# Tracing an antibody interface on a Janibacter SRPBCC protein

The starting design is an antibody Fv that sits along a helix of an SRPBCC domain-containing protein from Janibacter anophelis. All structures and binding effects described here are model predictions, and none is an experimental finding.

Target sequence: MSTIQDTIERTITVDAPLERVWGLVAEPGWWINTGTLTEHTITWDGDVAAVTDPTHGTFHIRRVEVREPEYIAWRWAAGGTEEGKQVLDTLCEFFVRPTAKGVEVRVVESGWAGFEDTPFVRDNHAANVEGWETEMAALERALVA

Starting design: VH: EVQLVESGGGLVQPGGSLRLSCAASGFSYVPLFIHWVRQAPGKGLEWVGWIDPDTGATDYADSVKGRFTISADTSKNTAYLQMNSLRAEDTAVYYCARGKRILLYWGQGTLVTVSS VL: DIQMTQSPSSLSASVGDRVTITCRASQDISSRLAWYQQKPGKAPKLLIYSVDYLWSGVPSRFSGSGSGTDFTLTISSLQPEDFATYYCQQNFDYPLTFGQGTKVEIK

The predicted pose of the binder on its target:
Amino acid sequence: MSTIQDTIERTITVDAPLERVWGLVAEPGWWINTGTLTEHTITWDGDVAAVTDPTHGTFHIRRVEVREPEYIAWRWAAGGTEEGKQVLDTLCEFFVRPTAKGVEVRVVESGWAGFEDTPFVRDNHAANVEGWETEMAALERALVA
Amino acid sequence: EVQLVESGGGLVQPGGSLRLSCAASGFSYVPLFIHWVRQAPGKGLEWVGWIDPDTGATDYADSVKGRFTISADTSKNTAYLQMNSLRAEDTAVYYCARGKRILLYWGQGTLVTVSS
Amino acid sequence: DIQMTQSPSSLSASVGDRVTITCRASQDISSRLAWYQQKPGKAPKLLIYSVDYLWSGVPSRFSGSGSGTDFTLTISSLQPEDFATYYCQQNFDYPLTFGQGTKVEIK
């Protein structure tokens, strides 16, 4: 059994209107970038969004659930896809709520404990922990700019 | 199993040069940096620099900038630390480590002694 | 450069004790803090990254907490194999910097 923690979690509070925060948080694959939010080409096939980023290529992510304006969940390949490598299918949940200090956004990426405990999985887990810290900061910057 | 093995340490006189190697094995392709971190005898840890093996980009601590050069040979999964103009205060165990900003894996270290 | 200050520099404790080590950053580093364990004559090993994520194989008696400038490593029930020096490290900005270390000795 894997010893990898199942969840990655990060929370920020953004000084921006709820409608504006939700608009960005609900965009498919907004977190796929190099540290600054990038406009993507998005095409839909049912619940699957094909999100094309100029640097990282195309990701097929599945929208699992939406409760506007407070919750959206996606499934995606957290380490990308490559022939011969395990696909790290994880659940990314975004929770959005207004508070006295601004709009709180919390991401929870889960499913990590279900993977075989290999260097590939461990390295990607650590990379995604760093990645969510970076992307949540980028989201805040985009919303307050 | 993930392994990092440093080599090339030894005794060198002040002003001399020495090249360290860091051989990596057991890694997946995940794009991570190779870092060098040193520890003077009885002292704490000091970050020296890193290289991104995929792009060749590097960064260095001010204490070694201009004297040390990090390079990589991706065909051999090996990073190098070229140390020039060595000083007594460069005496330390030198570790290589793999990670982005978090140092996930460490080698066993190799001792560099700078003494006349 | 971001300075990392650990407290205490050393401590002695008995097997089974709860041990707490603190780390303070000279500026807000958000949650970009890692903890390493180093036993005599050995390389450091990662224990905890991003404040409270346990690295693979690290026993659950280790935990981390904090944010911003003040961080804590806790060993809930000290074991004989926990005799080591512990380092915090910020990874918010380069140069990466470490605390001076905390030596934990078993009584």

Residues are numbered sequentially along each chain, without an antibody numbering scheme.

The helix presents target residues from Pro119 to Glu133. Heavy-chain CDR-H1 covers Phe120 and Asp123, while in CDR-H3 Tyr105 hydrogen-bonds to Asp123, Leu104 meets Ala126 and Ile102 lies against Glu130. Light-chain Tyr49 crosses the middle of the helix, with CDR-L2 reaching both Arg122 and the target's N-terminal segment. CDR-L1 offers polar groups to target Glu133 and to Arg10 on a nearby strand.

## Step 1: light-chain Arg32Gln

Replacing light-chain Arg32 with glutamine is predicted to weaken binding. The arginine in CDR-L1 forms a salt bridge with target Glu133 and a hydrogen bond to Thr134. Glutamine, shorter and neutral, still rests against Glu133 but makes neither polar interaction. Those losses may contribute, though one substitution cannot show that the charge itself matters. Arg32 stays.

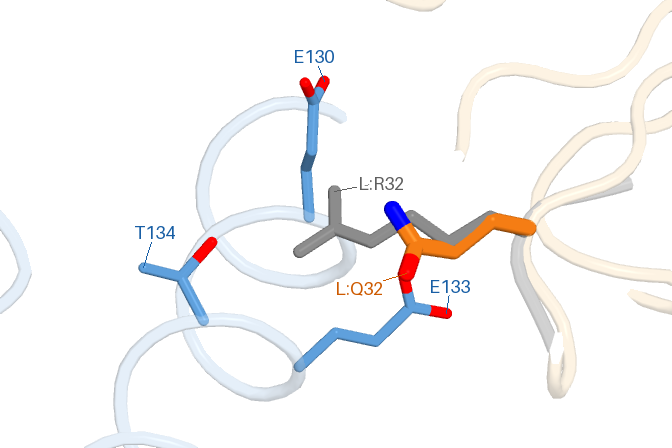
Light-chain Arg32Gln near Glu130, Glu133 and Thr134, with the old side chain gray, the new one orange and target residues blue. Each close-up shows one of several predicted models, with close polar atoms joined by dashes; the discussion ignores those that don't recur across predictions.

## Step 2: light-chain Tyr53Leu

Light-chain Tyr53Leu is predicted to weaken binding sharply. This CDR-L2 tyrosine lies against target Gln5, Ile8 and Val129 and hydrogen-bonds to the backbone of Glu9, linking the N-terminal segment to the helix. Leucine is purely hydrophobic, plausibly a poor match for this partly polar patch. The variant cannot be placed reliably on the target, so that remains an inference, and the mutation is dropped.

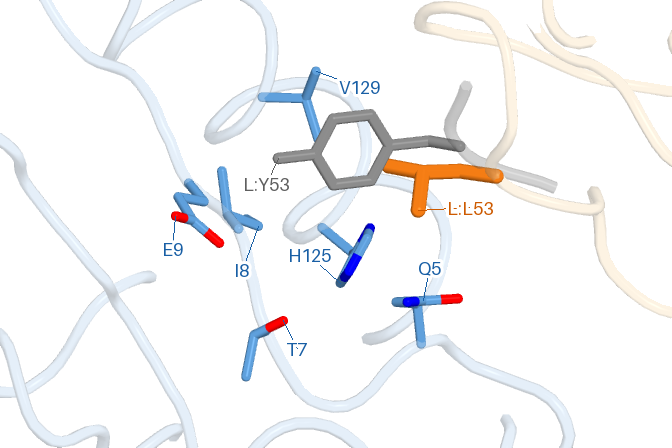
Light-chain Tyr53Leu among target Gln5, Ile8, Glu9 and Val129.

## Step 3: light-chain Ser30Lys

With light-chain Ser30Lys, predicted binding is about the same. The serine hydrogen-bonds to target Arg10, whereas the long, positive lysine finds no lasting partner. Neighboring light-chain Ser31 also loses its bond to Glu133. These small CDR-L1 contacts appear dispensable, and the working design is unchanged.

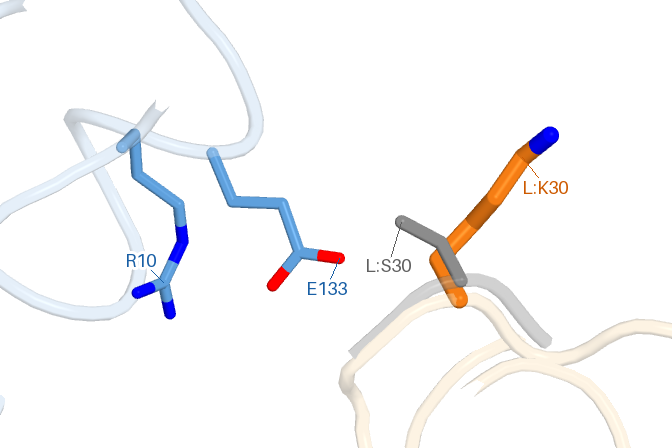
Light-chain Ser30Lys beside target Arg10 and Glu133.

## Step 4: light-chain Arg32Asp

Light-chain Arg32Asp leaves predicted binding essentially where it was. Aspartate gives up the arginine's interactions and puts a negative charge close to target Glu133. Hydrogen bonds from light-chain Ser31 to Glu133 and from the Gly57 backbone to Thr3 also disappear.

The contacts do not explain why this is tolerated when glutamine was not, but the salt bridge is evidently not essential in the model. Aspartate is not adopted.

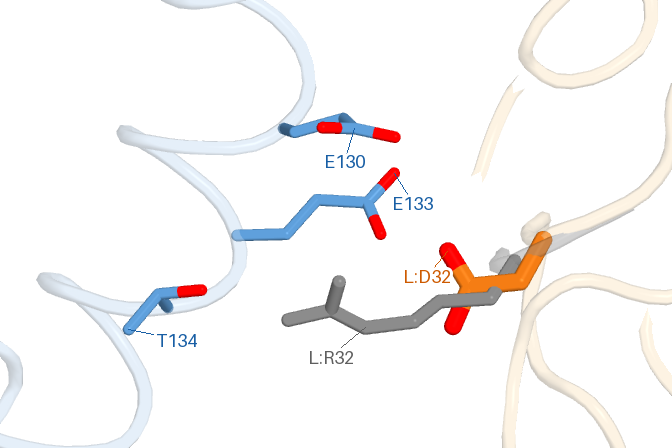
Light-chain Arg32Asp with target Glu130, Glu133 and Thr134.

## Step 5: light-chain Leu54Thr

The light-chain mutation Leu54Thr is predicted to strengthen binding. Leucine only grazes target Gln5, but with threonine this CDR-L2 position makes a backbone hydrogen bond to it. Perhaps the smaller, more polar residue lets the loop settle closer to the N-terminal segment.

The gain comes even though heavy-chain Val2 loses contact with Pro119, and heavy-chain Leu32 and Leu104 ease away from Asp123. Thr54 joins the working design.

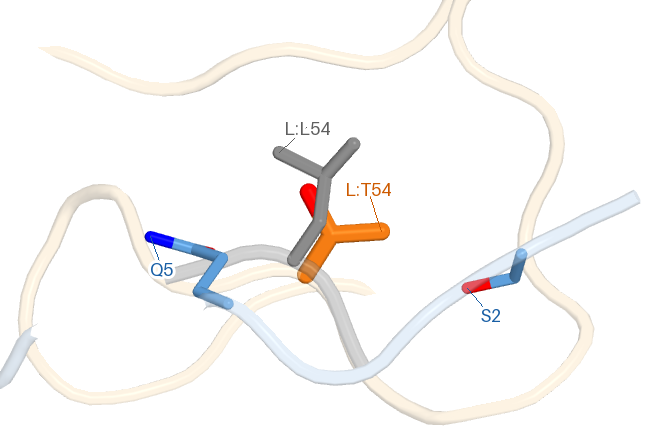
Light-chain Leu54Thr next to target Ser2 and Gln5.

## Step 6: light-chain Ser31Thr

Changing light-chain Ser31 to threonine makes no appreciable difference to predicted binding. Threonine keeps a hydroxyl, preserving the bond to target Glu133 and adding one to Arg10. The heavy-chain contacts lost in the previous step return, but heavy-chain Arg101 loses its packing against Glu130 and light-chain Ser56 its bond to Arg122. The gains and losses may simply cancel, and Ser31 is retained.

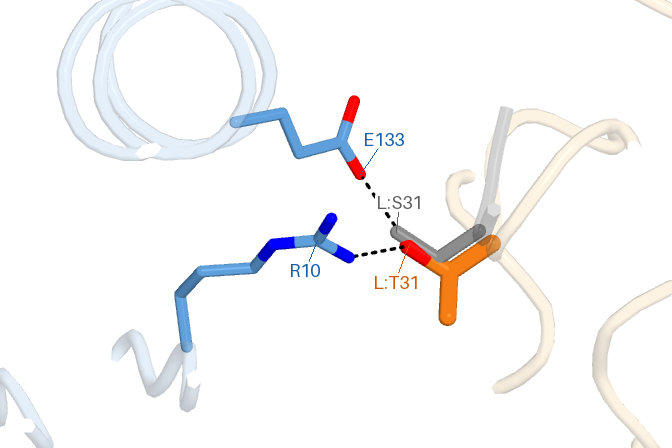
Light-chain Ser31Thr with target Arg10 and Glu133.

## Step 7: light-chain Tyr53Met/Trp55Arg

Together, light-chain Tyr53Met/Trp55Arg are predicted to weaken binding greatly. In the working design, Tyr53 holds its earlier contacts and also touches target His125, while Trp55 lies against Arg122.

No dependable bound arrangement emerges for the variant. Methionine lacks the tyrosine's hydroxyl, and arginine would put a positive charge beside Arg122 in place of a broad aromatic surface. Either could be responsible, and neither is kept.

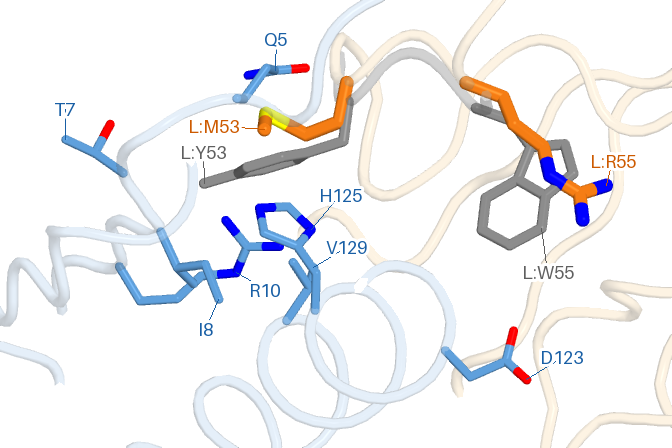
Light-chain Tyr53Met/Trp55Arg, laid onto the earlier design's pose, with target Gln5, Ile8, Asp123, His125 and Val129.

## Step 8: heavy-chain Tyr29Trp/light-chain Ser56Ile

A large weakening of binding is predicted for heavy-chain Tyr29Trp/light-chain Ser56Ile. Tyr29 in CDR-H1 rests against Lys85 on a target loop, and Ser56 in CDR-L2 both touches and hydrogen-bonds to Arg122.

Tryptophan needs more room than tyrosine, and isoleucine replaces a small hydroxyl-bearing side chain with branched hydrocarbon. The variant's position on the target is too uncertain to show whether either causes trouble, so the pair is discarded with the blame unassigned.

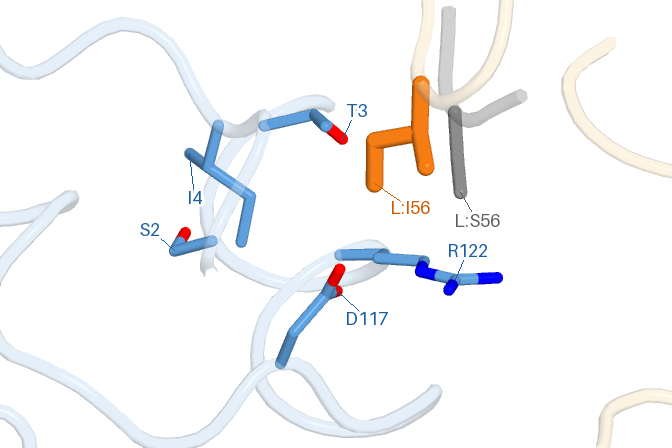
Light-chain Ser56Ile near target Thr3, Asp117 and Arg122.

## Step 9: heavy-chain Leu32Phe

Phenylalanine in place of heavy-chain Leu32 is predicted to strengthen binding. In the working design, this CDR-H1 leucine hardly reaches target Asp123. The ring lies against both Asp123 and Ala127, one helical turn apart.

Alanine's small side chain leaves room on a helix surface, and the larger, flat phenylalanine probably fills it better. Phe32 is carried forward alongside light-chain Thr54.

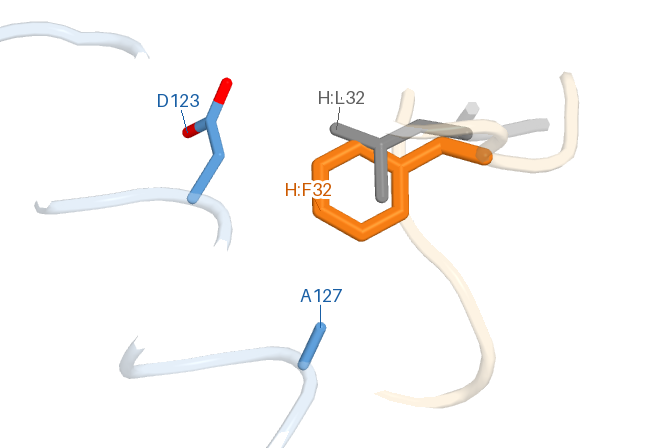
Heavy-chain Leu32Phe with target Asp123 and Ala127.

## Step 10: heavy-chain Tyr29Glu/light-chain Tyr53His

Combining heavy-chain Tyr29Glu/light-chain Tyr53His is predicted to weaken binding. Glutamate keeps the contact with target Lys85 and adds a salt bridge, but also approaches the like-charged Glu82. Histidine retains only Val129 among the tyrosine's partners.

Light-chain Thr54 loses its backbone bond to Gln5, and heavy-chain Arg101 its packing against Glu130. Repulsion or a looser hold on the N-terminal segment could each outweigh the new salt bridge. Both tyrosines stay.

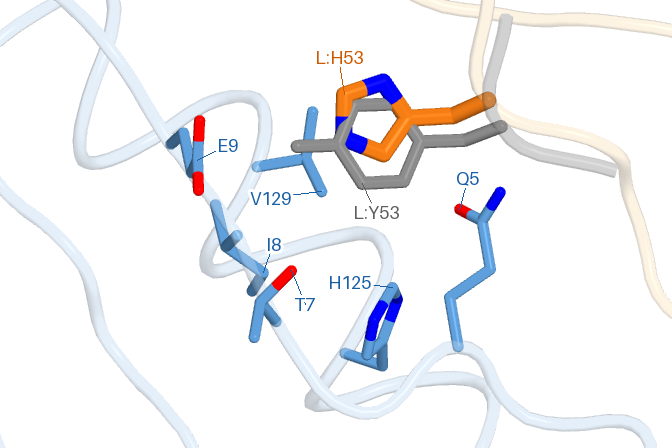
Light-chain Tyr53His among target Gln5, Ile8, Glu9, His125 and Val129.

## Step 11: light-chain Arg32Gln/Tyr53Asn

Light-chain Arg32Gln/Tyr53Asn is predicted to strengthen binding. Gln32 again touches target Glu133 without the arginine's polar bonds, and the small, polar Asn53 contacts only Gln5.

The surrounding interface rearranges. Light-chain Asp52 gains a backbone hydrogen bond to Gln5 as Thr54 loses its own, light-chain Tyr49 adds packing against His125, and light-chain Ser30 releases Arg10. Heavy-chain Tyr29 takes over from Ser28 against Phe120.

A slightly different seating may explain the gain. Gln32 was unfavorable alone in the starting design, but the background has since changed and Asn53 is untested alone, so the credit belongs to the pair. Both enter the working design.

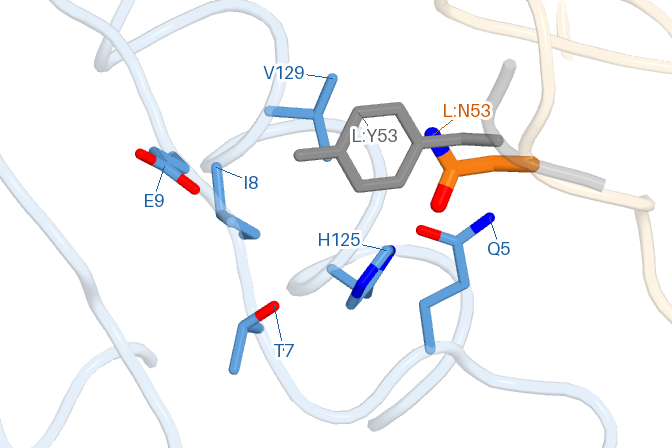
Light-chain Tyr53Asn with target Gln5, Ile8, Glu9, His125 and Val129.

## Step 12: heavy-chain Tyr29Asp

Predicted binding is little changed by heavy-chain Tyr29Asp. The tyrosine's contact with target Phe120 goes, and the short aspartate makes no persistent contact of its own. Heavy-chain Ser28 returns to Phe120, possibly compensating, while Val30 loses Asn124. The ring seems optional here, but with nothing gained Tyr29 remains.

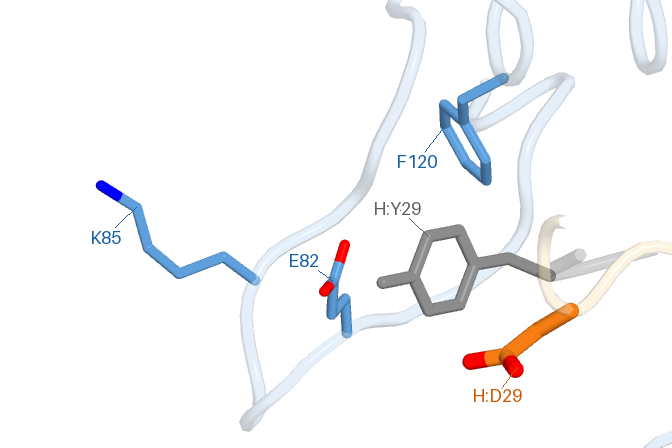
Heavy-chain Tyr29Asp near target Glu82, Lys85 and Phe120.

## Step 13: light-chain Tyr49Val

Light-chain Tyr49Val is predicted to weaken binding severely. Although a framework residue, the tyrosine lies across target His125, Ala126 and Val129 and hydrogen-bonds to His125. Valine has neither that reach nor a hydroxyl. The model finds no trustworthy placement for the variant, consistent with the loss of a central support, and Tyr49 is kept.

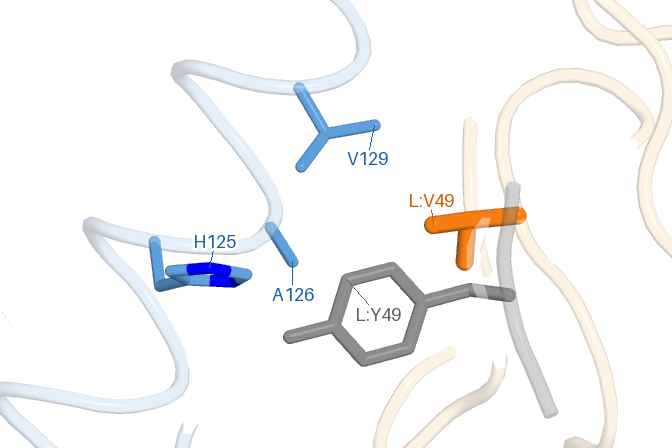
Light-chain Tyr49Val with target His125, Ala126 and Val129.

## Step 14: heavy-chain Arg101Ser/Ile102Arg

For heavy-chain Arg101Ser/Ile102Arg, binding is predicted to weaken substantially. Both original CDR-H3 residues make backbone hydrogen bonds to target Glu130, and Ile102 also nestles against it. Ser101 keeps its backbone bond and adds another hydrogen bond, and heavy-chain Lys100 gains contact with Glu130. Arg102, however, trades the isoleucine's Glu130 interactions for a salt bridge with Glu133.

The close fit at position 102 may be worth more than the new charge pair, though the contacts do not fully explain so large a loss or separate the mutations. Neither is adopted.

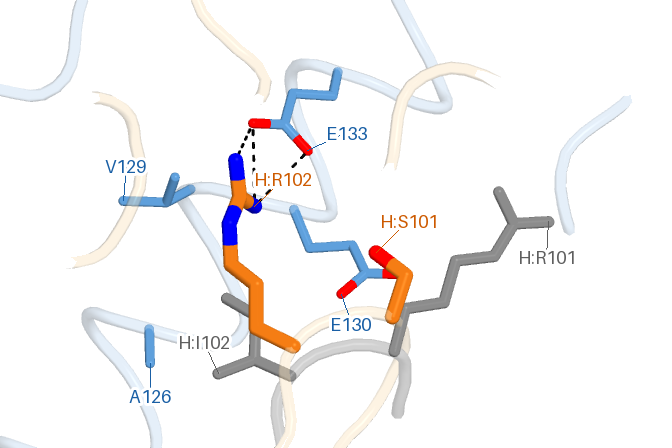
Heavy-chain Arg101Ser/Ile102Arg with target Ala126, Val129, Glu130 and Glu133.

## The resulting design

The best design is the one from step 11, carrying heavy-chain Leu32Phe and light-chain Arg32Gln/Tyr53Asn/Leu54Thr. It is predicted to bind far better than the start, with moderate confidence in the modelled interface.

Final design: VH: EVQLVESGGGLVQPGGSLRLSCAASGFSYVPFFIHWVRQAPGKGLEWVGWIDPDTGATDYADSVKGRFTISADTSKNTAYLQMNSLRAEDTAVYYCARGKRILLYWGQGTLVTVSS VL: DIQMTQSPSSLSASVGDRVTITCRASQDISSQLAWYQQKPGKAPKLLIYSVDNTWSGVPSRFSGSGSGTDFTLTISSLQPEDFATYYCQQNFDYPLTFGQGTKVEIK

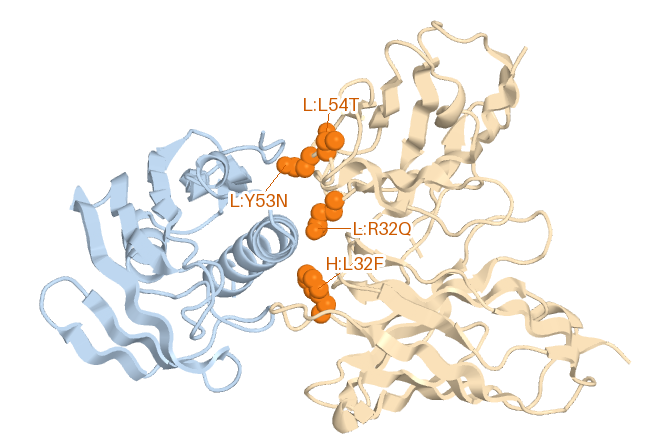
The whole final complex, with the target pale blue, the binder pale orange and side chains that differ from the start as orange spheres.

## What this target wants from a binder

The predictions favor close coverage of the helix. The clearest single-residue evidence supports tyrosine at light-chain 49, over target His125, Ala126 and Val129, and phenylalanine at heavy-chain 32, over Asp123 and Ala127. Heavy-chain Tyr105 also bonds to Asp123, though it was never varied. Heavy-chain Arg101 and Ile102 at Glu130, and light-chain Trp55 and Ser56 at Arg122, look worth preserving, on the less direct evidence of paired mutations.

Near target Gln5, the predictions favor small polar residues in CDR-L2: threonine at light-chain 54, and asparagine at 53 when accompanied by Gln32. Heavy-chain 29 and light-chain 30 and 31 tolerate the substitutions tried singly.

They argue against shrinking light-chain Tyr49, putting leucine at light-chain 53, or giving up close packing for a charge pair. Both variants that gained a salt bridge fared worse, and the best design does without the one it started with.